# Mutating a minibinder against a BclA C-terminal domain-containing protein

The target is a BclA C-terminal domain-containing protein from Bacillota.

Target sequence: MSYVETPDGIELNFIIPRGDTGPGGGGGGLLAYGGKYNDSAQTLNLLIGAEQQLPLPVDMPASNVDLAPVNALTIVTSGVYEINYMFNASASLGAAVTLAVRRNGAAIPSTEERHLLAIATESIYSGSVIETLSAGDIIDMAVSAAIALTLTLSTGVTVTLSVKRLDDALAN

Starting binder: QDFDDPDQTIRVRIRDKDGEEMTVIALYNEEGDRKMRAMIDQFRAAGGVVLSAVNFDPEYVNQ

Structure prediction before any mutation:
Amino acid sequence: MSYVETPDGIELNFIIPRGDTGPGGGGGGLLAYGGKYNDSAQTLNLLIGAEQQLPLPVDMPASNVDLAPVNALTIVTSGVYEINYMFNASASLGAAVTLAVRRNGAAIPSTEERHLLAIATESIYSGSVIETLSAGDIIDMAVSAAIALTLTLSTGVTVTLSVKRLDDALAN
Amino acid sequence: QDFDDPDQTIRVRIRDKDGEEMTVIALYNEEGDRKMRAMIDQFRAAGGVVLSAVNFDPEYVNQ
């Protein structure tokens, strides 16, 4: 970029190069992305005081994210990630449930939501968050309630979870 | 978000062993009544108590 001063002001001149952005120019280092979803109708029987891992049996496209874990993703490359999730269900009784994306079995605070599920009417909850993740982290989703409760996941896509690496991990 | 009309639902207020209170709702019919009874039995077994109810058997609540 350059500029030229003229009698009436400043003229700005831009040269915008085309097509030459490397892996670091648009984001951090190595590309990493992956996800899973559920499209099978089923019920989940929540027990008092226990978290229920959500079903994620179907793979999304992935690169440098390990999809081998059941109902979970393993982070291969440390970095700053965008995490996207969706959950759609109805309940046997109207009650509050807690939904979270978990890192190594512990709720990621920015994803922990309390929702009132309606009787026999589906409710959709979704979110998008940014988190620093480490190689080897296991990412999944869970739901819990203070009462025993049956949840219904109907036909169609009812659970999604995906991660996209945005940048290198932040320096300490 | 909103629960159904109060006249069409069973509503039960409960407190868990840690003192947290919540409301549980069922349809006001035979199936909802059965589900509510089953939930209350399990909740009591886990140390919880029932505080009050609407459209529900008061003798069961006061056990």

Every structure and binding effect here is a prediction from computer models, not a measurement.

## Round 1

Neither the binder's loop residue Asn29 nor Ala38, in helix 1, keeps steady contact with the target. What happens with Asn29 to Asp and Ala38 to Glu?

Result: Predicted affinity rises sharply, and this variant becomes the template for further mutations. Both new side chains are acidic, but neither holds on to the target, so contacts do not explain the gain.

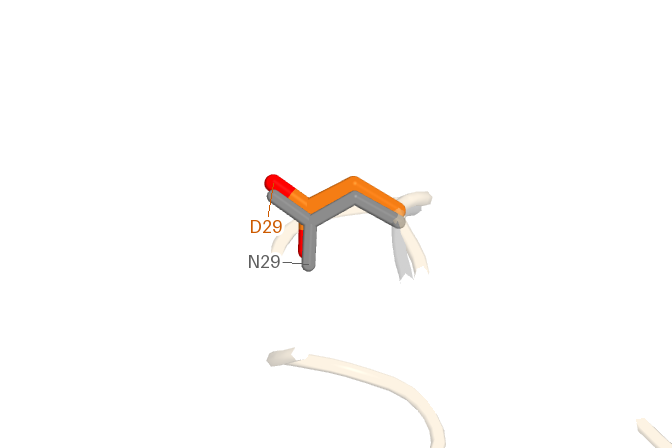
Asn29 to Asp, with no target residue near enough to draw; close-ups show old side chains gray, new ones orange and target residues blue. Each close-up shows one of several predicted models, with close polar atoms joined by dashes; only those that persist from model to model count as bonds in the text.

## Round 2

The binder's loop residue Phe3 rests against the target's Gly94, Leu116, Ala118 and Ile119, while Leu27, in strand 2, grazes Ile119. How do Phe3 to Pro and Leu27 to Phe fare?

Result: Predicted affinity rises, and the template takes both mutations. Pro3 only brushes the target's Ile119, but Phe27 now packs against it. The broader ring may cover this hydrophobic side chain better, though proline could also help by stiffening the loop.

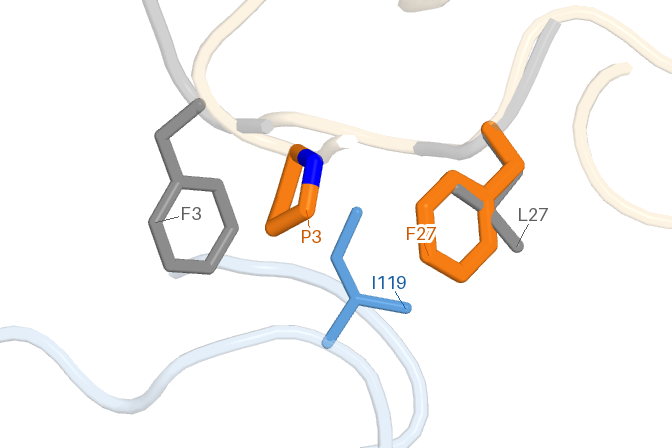
Phe3 to Pro and Leu27 to Phe near the target's Ile119, with the old binder overlaid on the new pose.

## Round 3

In the binder's strand 2, Thr23 lightly touches the target's Gly94 and Ala95, and Phe27 lies against Ile119. What follows from Thr23 to Ala with Phe27 to Tyr?

Result: Predicted affinity falls, so the template stays. Both new residues keep the same partners. Possibly alanine supports the strand less well than threonine, or tyrosine's hydroxyl suits the nonpolar contact poorly.

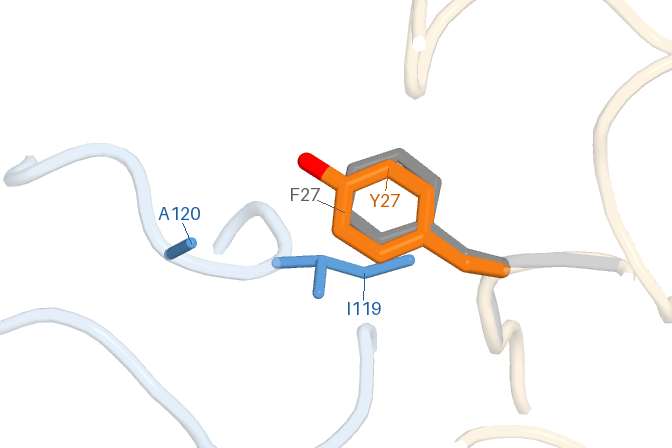
Phe27 to Tyr beside the target's Ile119 and Ala120.

## Round 4

The binder's Ile25, in strand 2, forms a backbone-to-backbone hydrogen bond with the target's Gly94 and contacts Ile119; Lys35, in helix 1, leans on Leu93. What do Ile25 to Leu and Lys35 to Arg do?

Result: Predicted affinity holds about level, and neither mutation is kept. Leu25 preserves both interactions and also packs against the target's Gly94. Arg35 retains Leu93 and reaches Ser92, hydrogen-bonding to its backbone, while the binder's Gln42 settles against the target's Ala148. These conservative swaps seem to preserve what matters, and the extra contacts bring no clear benefit.

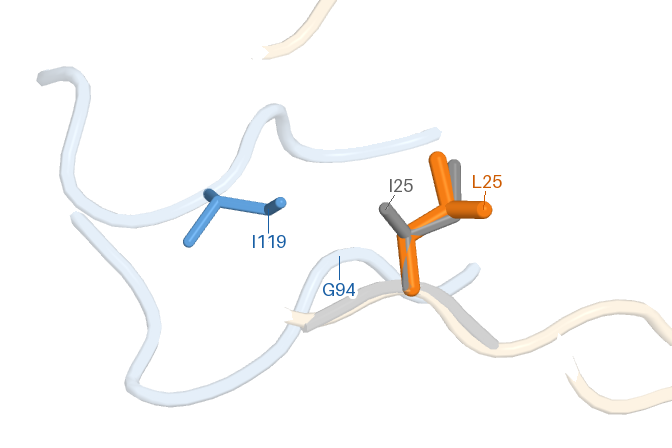
Ile25 to Leu with the target's Gly94 and Ile119.

## Round 5

The binder's Met22, in strand 2, sits against the target's Ala146, and Phe43, in helix 1, against Ile147. What is the effect of Met22 to Asp and Phe43 to Lys?

Result: A steep fall in predicted affinity leaves the template unchanged. The binder cannot be placed reliably, so its new contacts are unknown. Putting charges at two nonpolar contacts is a likely cause, since charged groups are costly to strip of water.

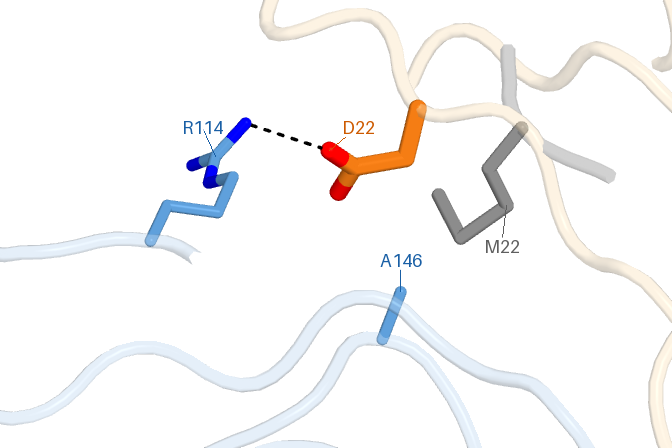
Met22 to Asp near the target's Arg114 and Ala146.

## Round 6

The binder's Asp16, in strand 1, just reaches the target's Ala146, and Gln42, in helix 1, skims Ile48 and Ala148. Where do Asp16 to Val and Gln42 to Thr lead?

Result: Predicted affinity falls a long way, and the pair is dropped. Val16 packs against the target's Ala146 and Thr42 against Ile48, but the binder's Ala46 loses its contact with Ile48. Threonine, branched close to the backbone, is an awkward helix residue and may shift this end of the helix, though Val16 could also be responsible.

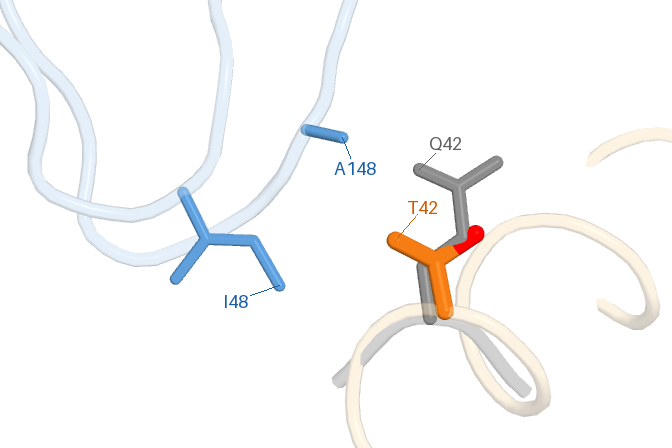
Gln42 to Thr beside the target's Ile48 and Ala148.

## Round 7

The ring of the binder's Phe43 meets the target's Ile147. What does Phe43 to Lys do alone?

Result: Predicted affinity falls sharply, and Phe43 stays. No dependable binding position emerges. This mutation is enough to produce a loss like that in round 5, probably because a flexible, charged chain cannot replace a hydrophobic ring against isoleucine.

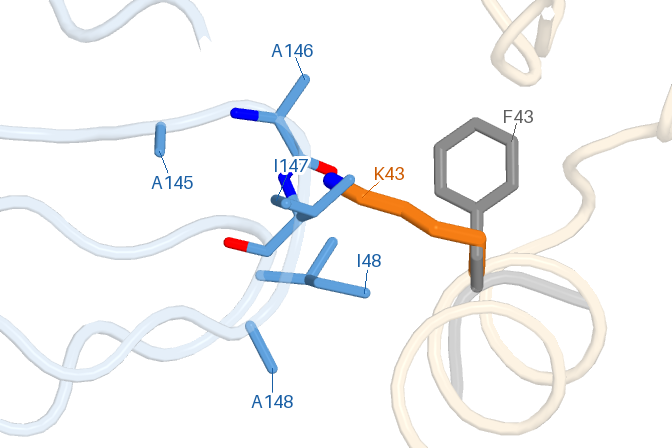
Phe43 to Lys, overlaid on the template's pose near the target's Ile48, Ala146 and Ile147.

## Round 8

The binder's Ile14, in strand 1, makes glancing contact with the target's Ile147, and Phe27 covers Ile119. How does the binder respond to Ile14 to Val and Phe27 to Trp?

Result: The template is retained, as predicted affinity falls heavily. Trp27 still lies against the target's Ile119, while Val14 has no lasting target contact. The shorter valine may leave a gap, or tryptophan may be too bulky to sit well.

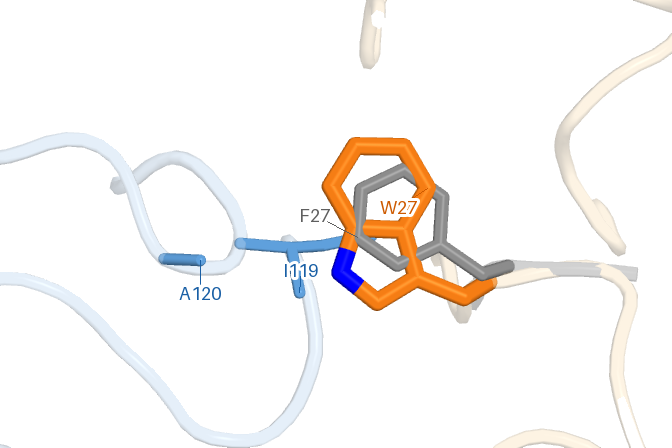
Phe27 to Trp next to the target's Ile119 and Ala120.

## Round 9

The binder's Met22 contacts the target's Ala146, while Met39, in helix 1, spans Leu93 and Ile147. What comes of Met22 to Phe and Met39 to Ile?

Result: Predicted affinity falls substantially, and both methionines remain. The modelled complex is too uncertain to show contacts. Both replacements are hydrophobic, which suggests that shape matters: a rigid ring or branched chain may not fit where flexible methionine does.

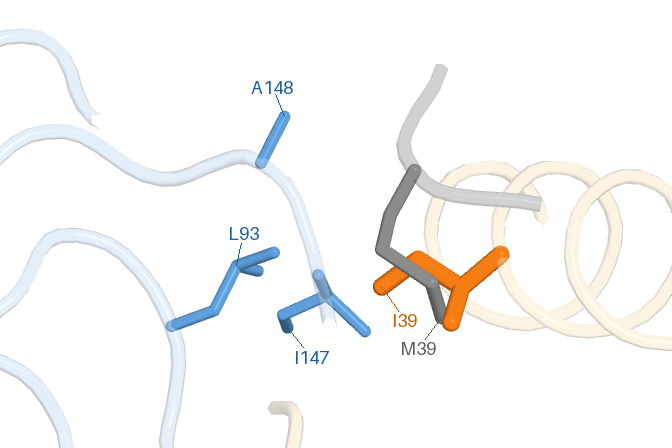
Met39 to Ile by the target's Leu93, Ile147 and Ala148.

## Round 10

From strand 2, the binder's Val24 nestles against the target's Leu93 and Ile147, and Phe43 shares Ile147. What about Val24 to Leu with Phe43 to Tyr?

Result: The fall in predicted affinity is large, so neither is adopted. The binder's placement becomes unclear. Each mutation adds just one non-hydrogen atom, hinting that there is little spare room around the target's Ile147.

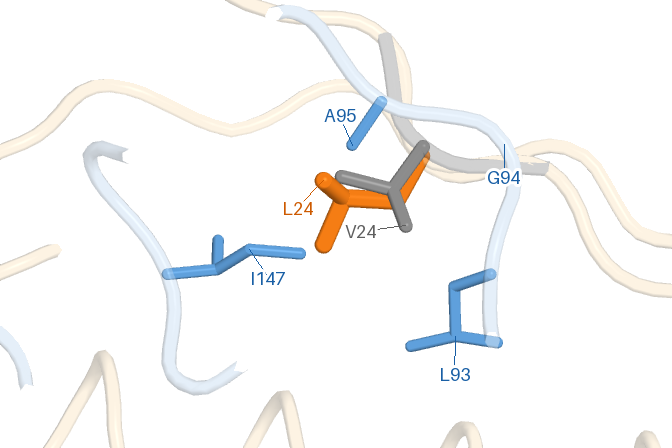
Val24 to Leu, overlaid on the template's pose with the target's Leu93, Gly94, Ala95 and Ile147.

## Round 11

In strand 2, the binder's Ala26 brushes the target's Leu93 and Ile119, and neighboring Phe27 rests on Ile119. What happens with Ala26 to Phe and Phe27 to Tyr?

Result: Predicted affinity falls markedly, and the template stands. No trustworthy arrangement is found. Tyr27 still allowed a defined complex in round 3, so crowding by Phe26 is the likelier cause, although it is not tested alone.

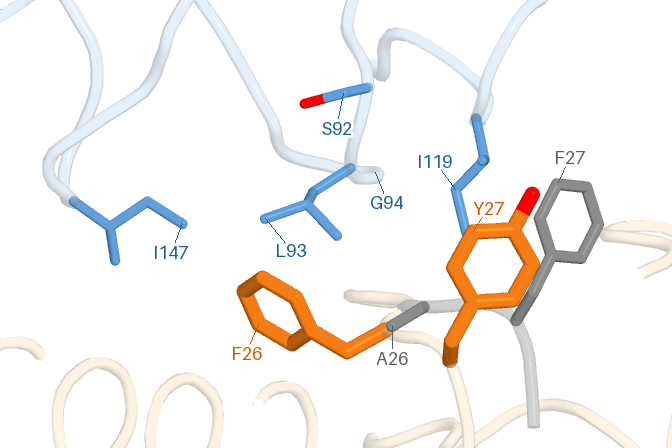
Ala26 to Phe and Phe27 to Tyr near the target's Leu93, Gly94 and Ile119.

## Round 12

One helix turn apart, the binder's Met39 and Phe43 both contact the target's Ile147, and Met39 also meets Leu93. How do Met39 to Ile and Phe43 to Ile perform?

Result: Both are discarded after a deep fall in predicted affinity. How the variant would dock is unresolved. Isoleucine keeps the hydrophobic character, but its shorter, branched shape may not reach across the same surface.

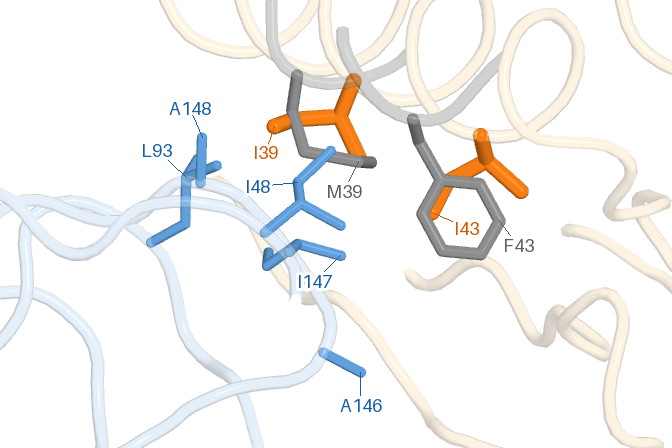
Met39 to Ile and Phe43 to Ile around the target's Leu93 and Ile147.

## Round 13

The binder's Gln42 is in faint contact with the target's Ile48 and Ala148, while Phe43 presses on Ile147. What follows from Gln42 to Glu and Phe43 to Gln?

Result: Predicted affinity falls far below that of the template, which is kept. The model offers no credible fit. Losing the ring probably hurts, as in round 7, and an acid beside nonpolar target residues may add to the cost.

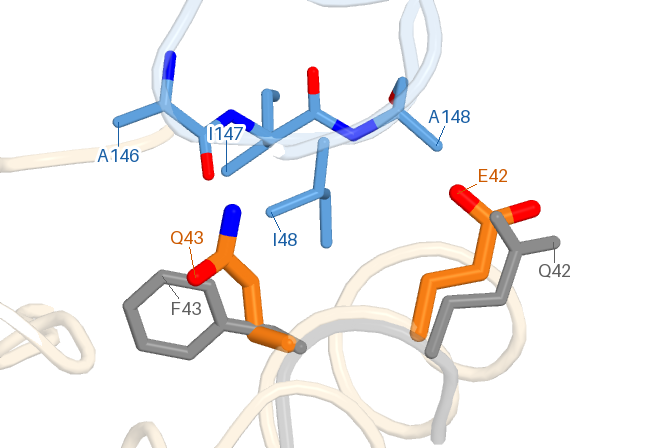
Gln42 to Glu and Phe43 to Gln, overlaid on the template's pose near the target's Ile48, Ile147 and Ala148.

## Round 14

The binder's Met22 lies against the target's Ala146, and Met36, in helix 1, only grazes Leu93. What do Met22 to Phe and Met36 to Phe bring?

Result: Predicted affinity falls steeply, and the variant is set aside. Its position on the target is uncertain. Phe22 also featured in round 9, so a ring may fit badly there, but Phe36 could instead disturb the binder's own packing.

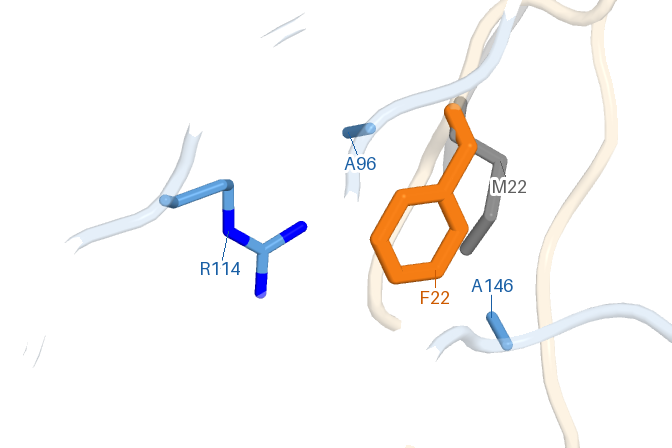
Met22 to Phe among the target's Ala96, Arg114 and Ala146.

## Round 15

The binder's Lys35 and Met39 both rest on the target's Leu93, with Met39 extending to Ile147. What is the effect of Lys35 to Val and Met39 to Trp?

Result: With a large fall in predicted affinity, the template carries on unchanged. No convincing complex forms in the model. Valine may lack the reach that lysine and arginine share, and tryptophan may overfill methionine's space.

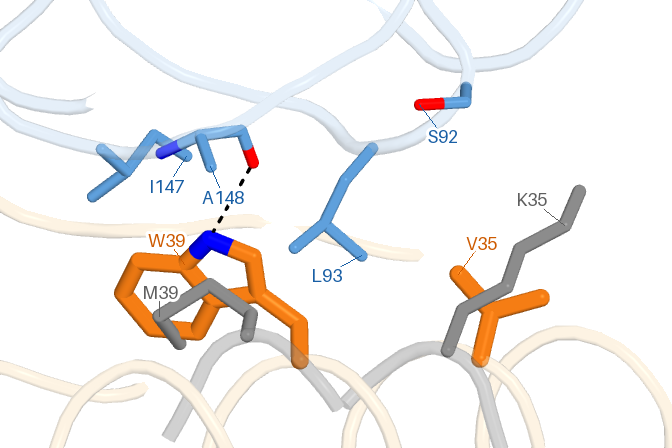
Lys35 to Val and Met39 to Trp near the target's Ser92, Leu93 and Ile147.

## Round 16

The binder's Met22 makes a nonpolar contact with the target's Ala146. What does Met22 to Gln do alone?

Result: Predicted affinity rises, and Gln22 joins the template. It trades the packing against the target's Ala146 for a hydrogen bond to the backbone of Ala96. Glutamine probably suits this spot because it keeps much of methionine's length and flexibility while adding an uncharged polar tip, a combination that aspartate and phenylalanine lack.

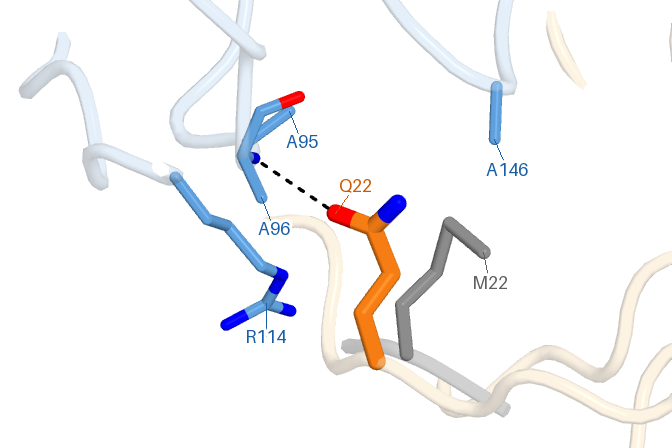
Met22 to Gln with the target's Ala95, Ala96, Arg114 and Ala146.

## What this target wants from a binder

The best design comes from round 16 and carries Phe3 to Pro, Met22 to Gln, Leu27 to Phe, Asn29 to Asp and Ala38 to Glu. Its interface is modelled with confidence, and its predicted affinity is far above that of the starting binder.

Final binder: QDPDDPDQTIRVRIRDKDGEEQTVIAFYDEEGDRKMREMIDQFRAAGGVVLSAVNFDPEYVNQ

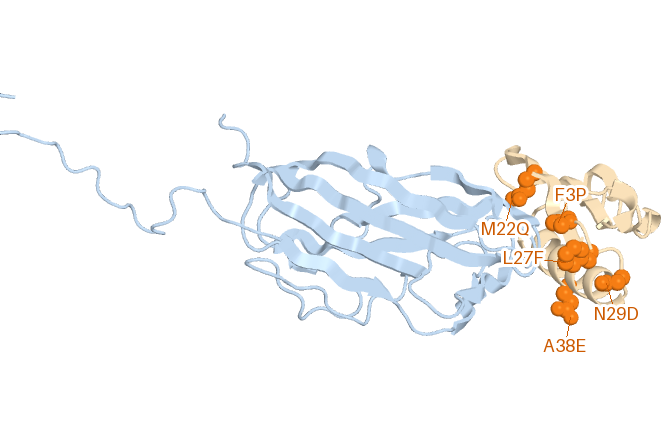
The final complex, with the target pale blue, the binder pale orange and side chains that differ from the start as orange spheres.

The predictions favor a closely fitted hydrophobic patch over the target's Leu93 and Ile147, made by the binder's small Val24, flexible Met39 and aromatic Phe43. At its margins, a long side chain at binder position 35, lysine or arginine, lies along the target's Leu93, and the binder's little Ala46 meets the target's Ile48.

Along the binder's strand 2, they favor isoleucine or leucine at 25, with its backbone bonded to the target's Gly94, phenylalanine at 27 against the target's Ile119, and glutamine at 22 bonded to the backbone of the target's Ala96. The binder's Asp29 and Glu38 are worth keeping as a pair, though their benefit is unexplained.

The clearest thing to avoid is lysine at binder position 43. Evidence from paired mutations also argues against other replacements there, reshaping positions 24 and 39, rings at 22 and 26, and anything larger than phenylalanine at 27. On this surface, extra bulk or extra contacts alone do not reliably raise predicted affinity.